Engineer: The target is an SRPBCC domain-containing protein from a Leptospiraceae bacterium.

Target sequence: MALLDRAKEEVRAEIYEVEVIRASVREVFEAMTNARIIDEWGAGPSRFQARPGGKFFLWDGEMFGMVCEVQAPVRIVYTLREHWWDPDWKDSMVCWTLKEVDRGTELTLSHSGLPGRKVREAHRDGWGEYFLGPMKAYLEYSRS

Starting minibinder: MRLPSEADFDRIEEFIDRYISGSPLYPPFSFLLFKMRALASSDDEESRRALRRIRRFFRRKLRRYAERNGIDGEDVLELLD

The two are predicted to dock like this:
């Protein structure tokens, strides 16, 4: 359980974001885990093996990791690092949970184990601008 | 300090918007530029080390793209040295 052990190590800061997306839980989950759809909404070129031990990358390998847990379509946990990170740095851990609500899906992001405060701050802003925002826009407006 | 200026980042952004925005590779360039700007706003050793790593990676990607597509990117590549 080495991957889960990384999620248990204490890190002083954690990114926690909640977003409501006007789409079904299955549609949101697919947009997060299907490489063709990921490429369409803007985090490609990508590859995504949505199963325990599967590998993935986003933005042509700039971000990558390994899937730890999948409970499709309501939960996925994976490691995450950026290509430029120091090889000695431990991978971070990302947990997504999805819950049906009146207006669609409540998507919750928990990201821990980030190396240092400045990297963490840049990641928080990046999740909003380069992942959550574009994906939400795609799911709510671009699927006609 | 040898941090890229905001004007340097603006020139790089103009280049990728002008020559790369229609490519499947625009998102990685846009994302990497965002990260470089964020790290350049700090003047500590962690940020400078990270910026050197990202800048080298970005420069390599940009050179390859420009060569494959017959684009003259030398002015922008020089800003990334």
């Amino acid at each position: 359980m080495a991957l889960l052990d990384r999620a248990k190590e204490e890190v002083r800061a954690e990114i926690y974001e909640v977003e409501v997306i006007r789409a079904s839980v299955r549609e949101v989950f697919e947009a997060m885990t299907n490489a063709r759809i990921i490429d369409e909404w803007g985090a490609g070129p990508s590859r995504f093996q949505a199963r325990p031990g599967g590998k993935f990358f986003l933005w042509d390998g700039e971000m990558f990791g390994m899937v730890c847990e999948v409970q499709a379509p309501v939960r996925i946990v994976y490691t995450l690092r950026e290509h430029w990170w120091d090889p000695d740095w431990k991978d971070s851990m990302v947990c997504w949970t999805l819950k049906e609500v009146d207006r669609g899906t409540e998507l919750t992001l928990s990201h821990s184990g980030l190396p240092g405060r400045k990297v963490r701050e840049a990641h928080r802003d990046g999740w909003g601008e380069y992942f959550l925002g574009p994906m939400k826009a795609y799911l709510e407006y671009s699927r006609s | 300090m040898r941090l890229p200026s905001e004007a340097d980042f603006d020139r790089i952004e103009e280049f990728i918007d002008r020559y790369i925005s229609g490519s499947p590779l625009y998102p990685p360039f846009s994302f990497l530029l965002f990260k470089m700007r964020a790290l350049a706003s700090s003047d500590d050793e962690e940020s400078r080390r990270a910026l050197r790593r990202i800048r080298r990676f970005f420069r390599r990607k940009l050179r390859r793209y420009a060569e494959r597509n017959g684009i003259d990117g030398e002015d922008v590549l020089e800003l990334l040295d």

Analyst: Every structure and binding outcome here is computed rather than measured.

Engineer: Would mutating the binder's proline 24 to tryptophan hurt its predicted grip on the target?

Analyst: Yes, predicted binding weakens greatly. This loop proline only grazes the target's Gly44 and Pro45, while tryptophan reaches target Asp39. Proline's rigidity may shape the loop in a way the bulky ring cannot. The starting design remains the parent, our best so far.

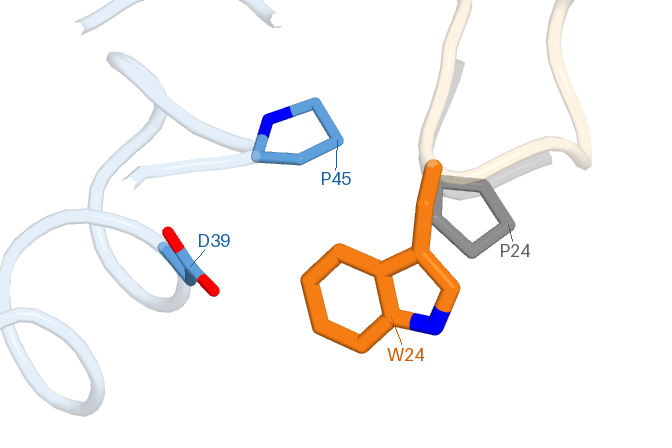
Proline 24 to tryptophan near target Asp39 and Pro45, with the old side chain gray, the new one orange and target residues blue. Dashes in these pictures mark polar contacts in a single prediction; a bond that most other predictions lack is treated as absent in the text.

Engineer: What is your estimate for serine 5 to threonine with serine 30 to proline?

Analyst: Much weaker binding, by this estimate. Position 5 makes no lasting contact either way. Ser30, in the binder's second helix, hydrogen-bonds to target Tyr130; proline merely rests against it, and the binder moves. Proline may distort the helix, though neither mutation is isolated.

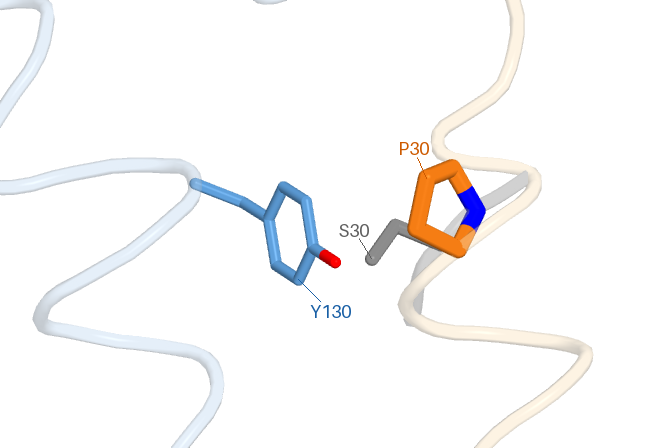
Serine 30 to proline beside target Tyr130, with the old binder overlaid on the new pose.

Engineer: Does a variant with alanine 50 to leucine and phenylalanine 57 to methionine retain less affinity than the parent?

Analyst: Yes, far less is predicted. In the binder's third helix, Ala50 lies against target Trp84 and Phe57 against target His83. The variant cannot be placed reliably on the target, so there are no new contacts to explain the loss.

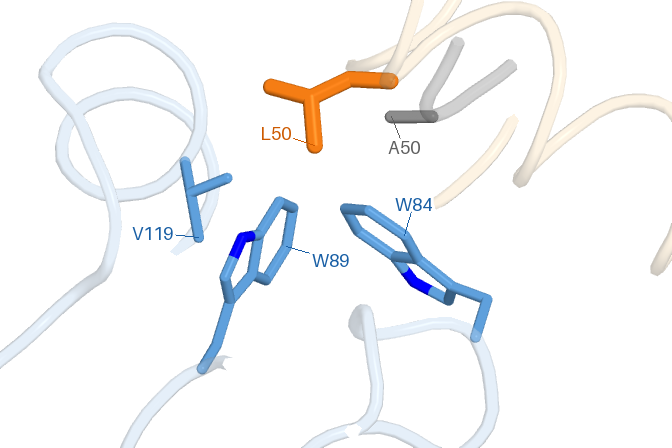
Alanine 50 to leucine, with target Trp84, Trp89 and Val119.

Engineer: I need a binder at least as good as the parent. Does leucine 25 to tyrosine clear that bar?

Analyst: No, it falls short in the prediction. Both side chains, early in the second helix, touch target Pro45 and Asp60. The contacts don't explain the drop, though the larger ring may fit less comfortably.

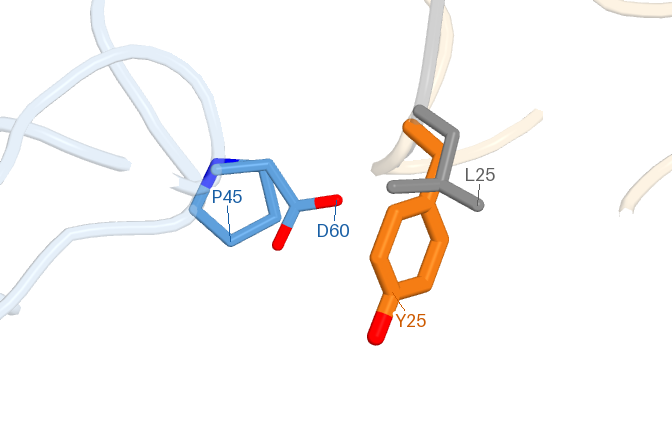
Leucine 25 to tyrosine beside target Pro45 and Asp60.

Engineer: Is binding impaired by alanine 50 to asparagine?

Analyst: Not at all; it's predicted to be enhanced. Asparagine keeps alanine's contact with target Trp84, and its amide may suit the edge of that ring. Binder Arg53 forms a salt bridge with target Asp86, but that also appears in weaker variants, so it can't be the whole reason. Asn50 joins the parent.

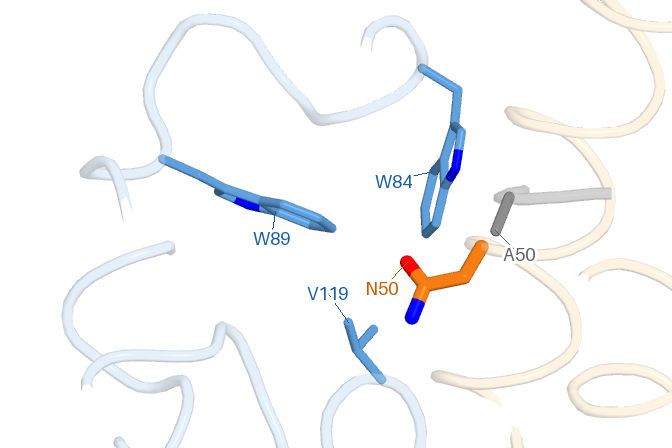
Alanine 50 to asparagine, with target Trp84, Trp89 and Val119.

Engineer: Does serine 30 to tryptophan with phenylalanine 34 to tyrosine strengthen binding?

Analyst: No, predicted binding gets much weaker. Tryptophan only brushes target Tyr130, without serine's hydrogen bond. Phe34, one helical turn along, lies across target Asp125, Gly126 and Tyr130, but tyrosine loses that seat as the binder moves. Crowding is plausible, from either mutation or both.

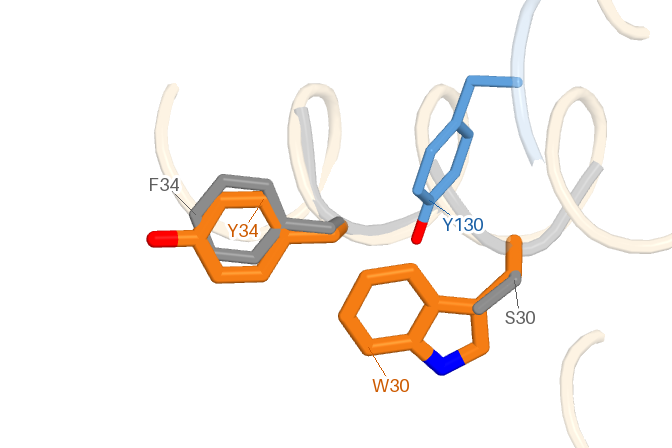
Serine 30 to tryptophan and phenylalanine 34 to tyrosine, with target Tyr130 and the old binder overlaid on the new pose.

Engineer: Would serine 47 to aspartate with phenylalanine 57 to methionine hurt the binder's grip?

Analyst: Yes, it is expected to weaken binding. In the third helix, aspartate meets target Lys118 more fully than serine does, and methionine touches target Trp84 as well as His83. Those contacts look helpful and leave the decline unexplained. Flexible methionine may cost more to hold still, but its effect isn't isolated.

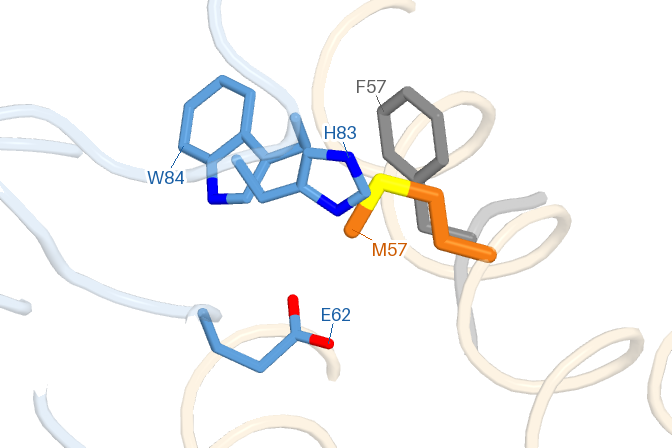
Phenylalanine 57 to methionine, with target Glu62, His83 and Trp84.

Engineer: Does glutamate 45 to tyrosine strengthen, weaken or preserve binding, by your estimate?

Analyst: It weakens it greatly, by this estimate. Neither residue, at the start of the third helix, stays in touch with the target, yet the binder docks differently. An acidic side chain can stabilize a helix's beginning, so the effect may come through the binder's own structure.

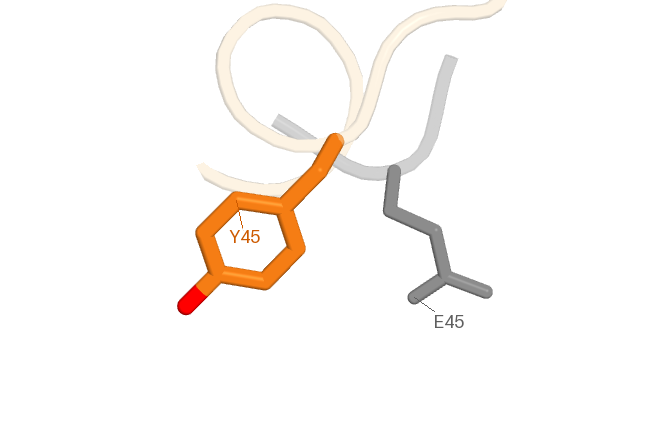
Glutamate 45 to tyrosine, with the old binder overlaid on the new pose and no target residue near enough to draw.

Engineer: Does glutamate 45 to valine with serine 47 to histidine retain less affinity than the parent?

Analyst: Yes, much less in the model. Glu45 has no stable target partner and Ser47 just skims target Lys118, yet the variant finds no dependable binding arrangement. Losing the glutamate may matter again, although histidine could contribute.

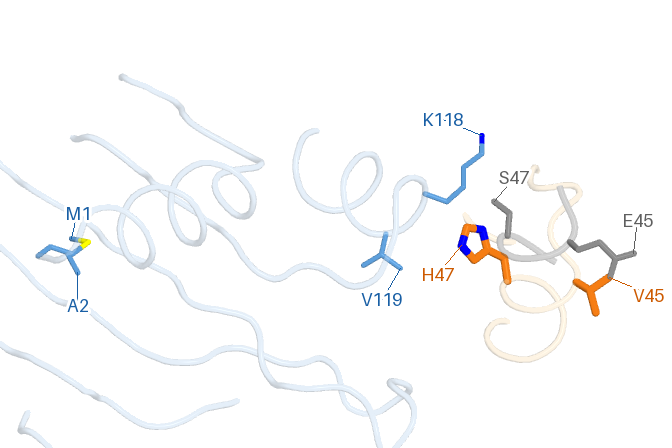
Glutamate 45 to valine and serine 47 to histidine, with target Met1, Ala2, Lys118 and Val119.

Engineer: Is phenylalanine 31 to tryptophan at least as good as the parent?

Analyst: No, its predicted binding falls short. Phe31, in the second helix, nestles among target Trp59, Met63 and Tyr130. Tryptophan keeps those neighbors and also reaches target Glu62 and Glu82. The hydrophobic site may already be well filled, with the extra bulk pushing into acidic surroundings.

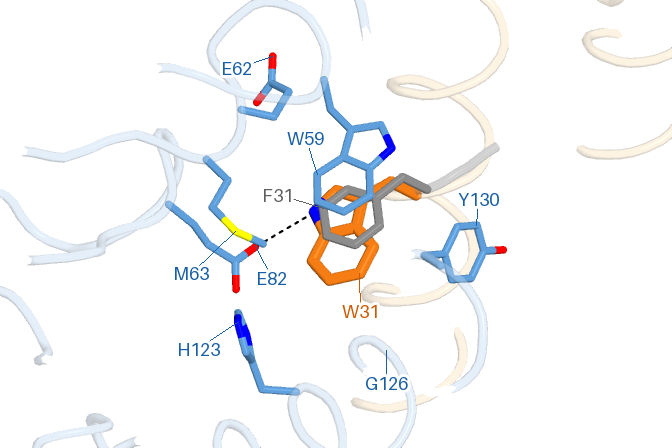
Phenylalanine 31 to tryptophan among target Trp59, Glu62, Met63, Glu82, His123, Gly126 and Tyr130.

Engineer: Is binding impaired by leucine 39 to phenylalanine?

Analyst: No, the prediction has it enhanced. Late in the second helix, leucine touches only target Trp84, whereas phenylalanine also spans target Lys118, Val119 and Ala122. The ring seems to fill spare hydrophobic space. Binder Asp44 gains a salt bridge to target Lys118, and binder Glu46 a hydrogen bond to that lysine's backbone. Phe39 is carried forward.

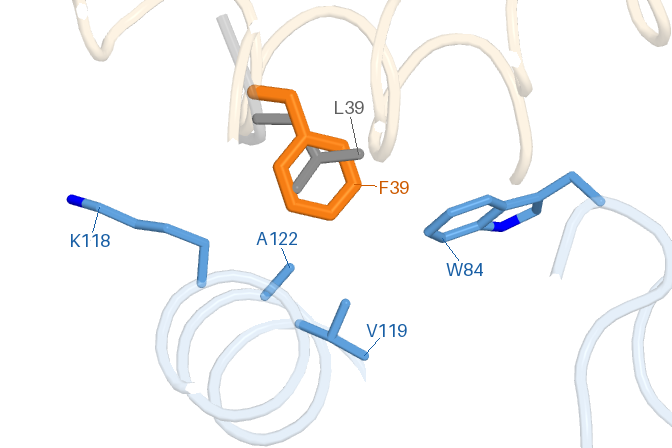
Leucine 39 to phenylalanine, with target Trp84, Lys118, Val119 and Ala122.

Engineer: Does serine 47 to aspartate with phenylalanine 57 to leucine strengthen binding?

Analyst: Yes, it strengthens predicted binding. Aspartate settles against target Lys118, a suitable neighbor for a negative charge, and leucine keeps phenylalanine's contacts with target His83 and Trp84. Binder Ala38 also gains a backbone hydrogen bond to that lysine. Leucine may fit better than methionine did alongside Asp47, but the parent has changed since, and neither mutation earns the credit alone. Both enter the parent.

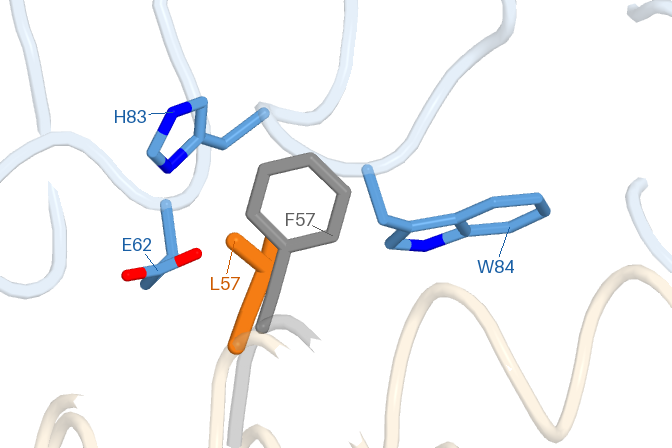
Phenylalanine 57 to leucine, with target Glu62, His83 and Trp84.

Engineer: Would lysine 35 to phenylalanine with isoleucine 54 to valine hurt the grip?

Analyst: Yes, modelled binding weakens. Lys35, midway along the second helix, forms a salt bridge with target Glu82. Phenylalanine touches Glu82 and reaches target Trp84, Val119 and Ala122, but cannot pair charges. Valine keeps isoleucine's contact with Trp84. The lost bridge is a plausible cause, though the mutations come together.

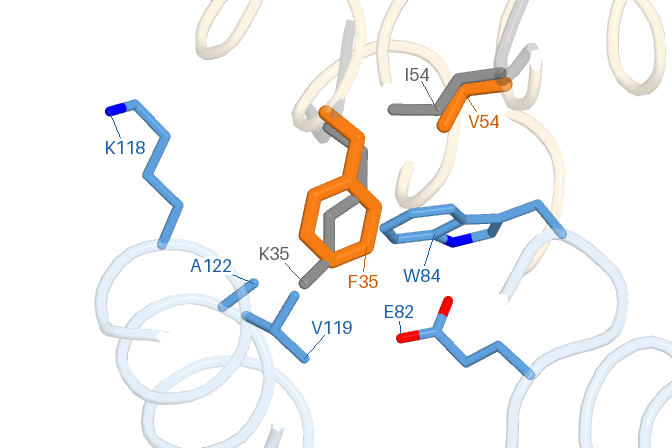
Lysine 35 to phenylalanine and isoleucine 54 to valine, with target Glu82, Trp84, Lys118, Val119 and Ala122 and the old binder overlaid on the new pose.

Engineer: What is your estimate for lysine 35 to phenylalanine alone?

Analyst: It weakens binding sharply, by this estimate. The ring makes the same contacts and again sacrifices the salt bridge, while binder Pro28 leaves target Pro45 and Asp60. Added hydrophobic contact apparently cannot replace the charge pair. Val54 seems to have softened the loss, perhaps by making room.

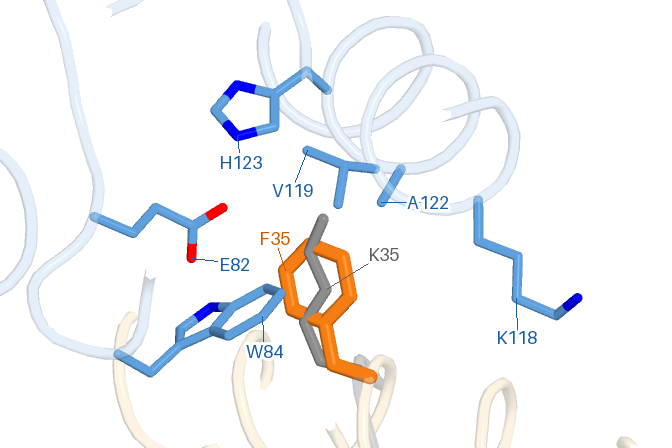
Lysine 35 to phenylalanine, with target Glu82, Trp84, Lys118, Val119, Ala122 and His123 and the old binder overlaid on the new pose.

Engineer: Does proline 28 to alanine retain less affinity than the parent?

Analyst: No, predicted affinity is about the same. Proline, early in the second helix, touches target Pro45, Trp59 and Asp60. Alanine keeps only Trp59, while binder Leu25 picks up Asp60. Proline's wider contacts therefore look dispensable. The parent keeps Pro28.

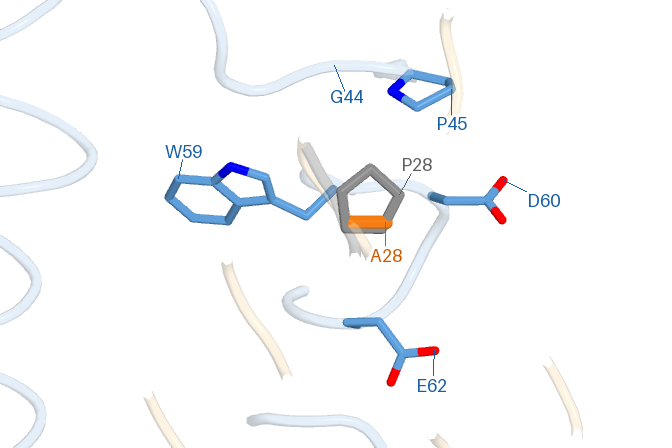
Proline 28 to alanine, with target Gly44, Pro45, Trp59, Asp60 and Glu62.

Engineer: Does glycine 22 to proline with lysine 35 to phenylalanine match or beat the parent?

Analyst: No, it is predicted to fall far short. Loop position 22 stays clear of the target with either residue. Phe35 again trades the salt bridge to target Glu82 for hydrophobic contacts. That mutation causes a large drop alone, and proline offers no evident rescue.

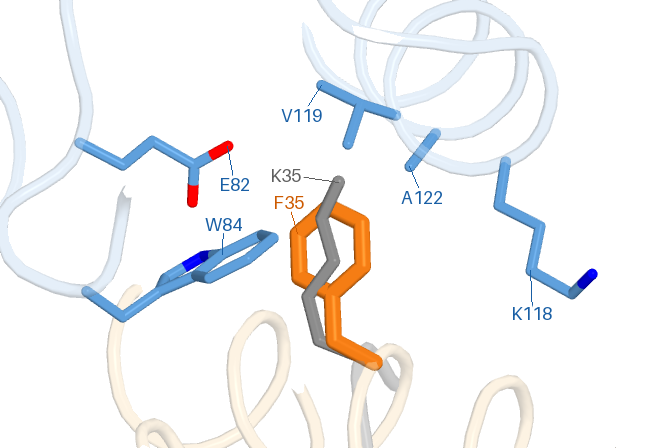
Lysine 35 to phenylalanine, with target Glu82, Trp84, Lys118, Val119 and Ala122 and the old binder overlaid on the new pose.

Engineer: Is binding impaired by serine 30 to arginine?

Analyst: No, it's roughly preserved in the prediction. Arginine loses serine's hydrogen bonding to target Tyr130 and hardly meets that ring, and binder Phe31 loses touch with it too. So the earlier declines with proline or tryptophan here probably involve more than lost hydrogen bonds. Flexible arginine may simply turn aside. Ser30 stays.

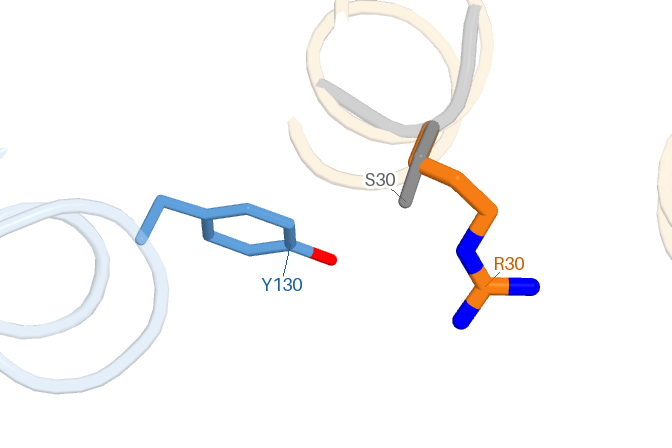
Serine 30 to arginine near target Tyr130.

Engineer: Does leucine 25 to valine with lysine 35 to arginine strengthen binding?

Analyst: No, computed binding gets much weaker. The binder repositions, valine loses leucine's contact with target Pro45, and arginine fails to keep lysine's bridge to target Glu82. Preserving the charge doesn't guarantee the pairing, though the shorter valine could also be responsible.

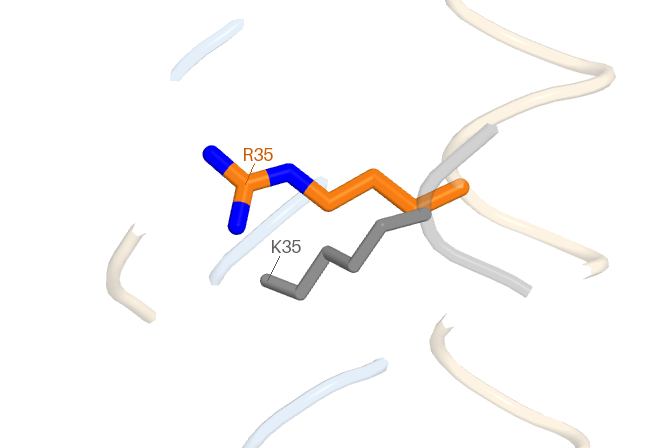
Lysine 35 to arginine, with the old binder overlaid on the new pose and no target residue near enough to draw.

Engineer: Would arginine 64 to glutamate hurt the grip?

Analyst: No, predicted binding holds about steady. This third-helix position has no persistent target contact with either side chain, which probably explains why reversing its charge matters little. The parent is unchanged.

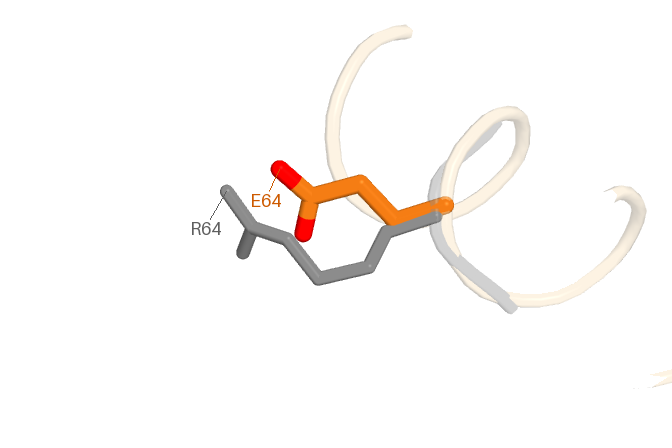
Arginine 64 to glutamate, with no target residue near enough to draw.

Engineer: Which design is best overall?

Analyst: The one combining leucine 39 to phenylalanine, serine 47 to aspartate, alanine 50 to asparagine and phenylalanine 57 to leucine. It is predicted to bind far better than the starting design, with a confidently modelled interface.

Its sequence: MRLPSEADFDRIEEFIDRYISGSPLYPPFSFLLFKMRAFASSDDEEDRRNLRRIRRLFRRKLRRYAERNGIDGEDVLELLD

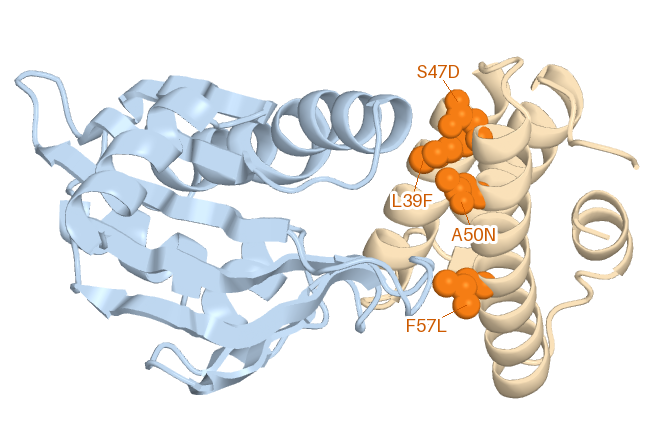
The whole final complex, with the target pale blue, the binder pale orange and side chains that differ from the start as orange spheres.

Engineer: What does this target want from a binder?

Analyst: The predictions favor two helices presenting well-fitted hydrophobic groups among charge pairs. On the binder's second helix, that means Phe31 against target Trp59, Met63 and Tyr130, Phe34 over target Gly126, and Phe39 between target Trp84, Lys118 and Val119. Lys35 pairs with target Glu82, and Leu25 rests against target Pro45.

On the third helix, they favor Asn50, Ile54 and Leu57 around target Trp84, with Asp47 beside target Lys118, though Asp47 and Leu57 are supported only as a pair. Binder Arg53 bridges to target Asp86, and binder Lys61 to target Asp60 and Glu62.

The binder tolerates Ala28, Arg30 or Glu64 individually. The predictions argue against tryptophan at 24 or 31, tyrosine at 25, phenylalanine at 35, and replacing Glu45, even though it makes no lasting target contact. Extra bulk is favored at 39, where there seems to be room, but touching more of the target does not by itself improve predicted binding.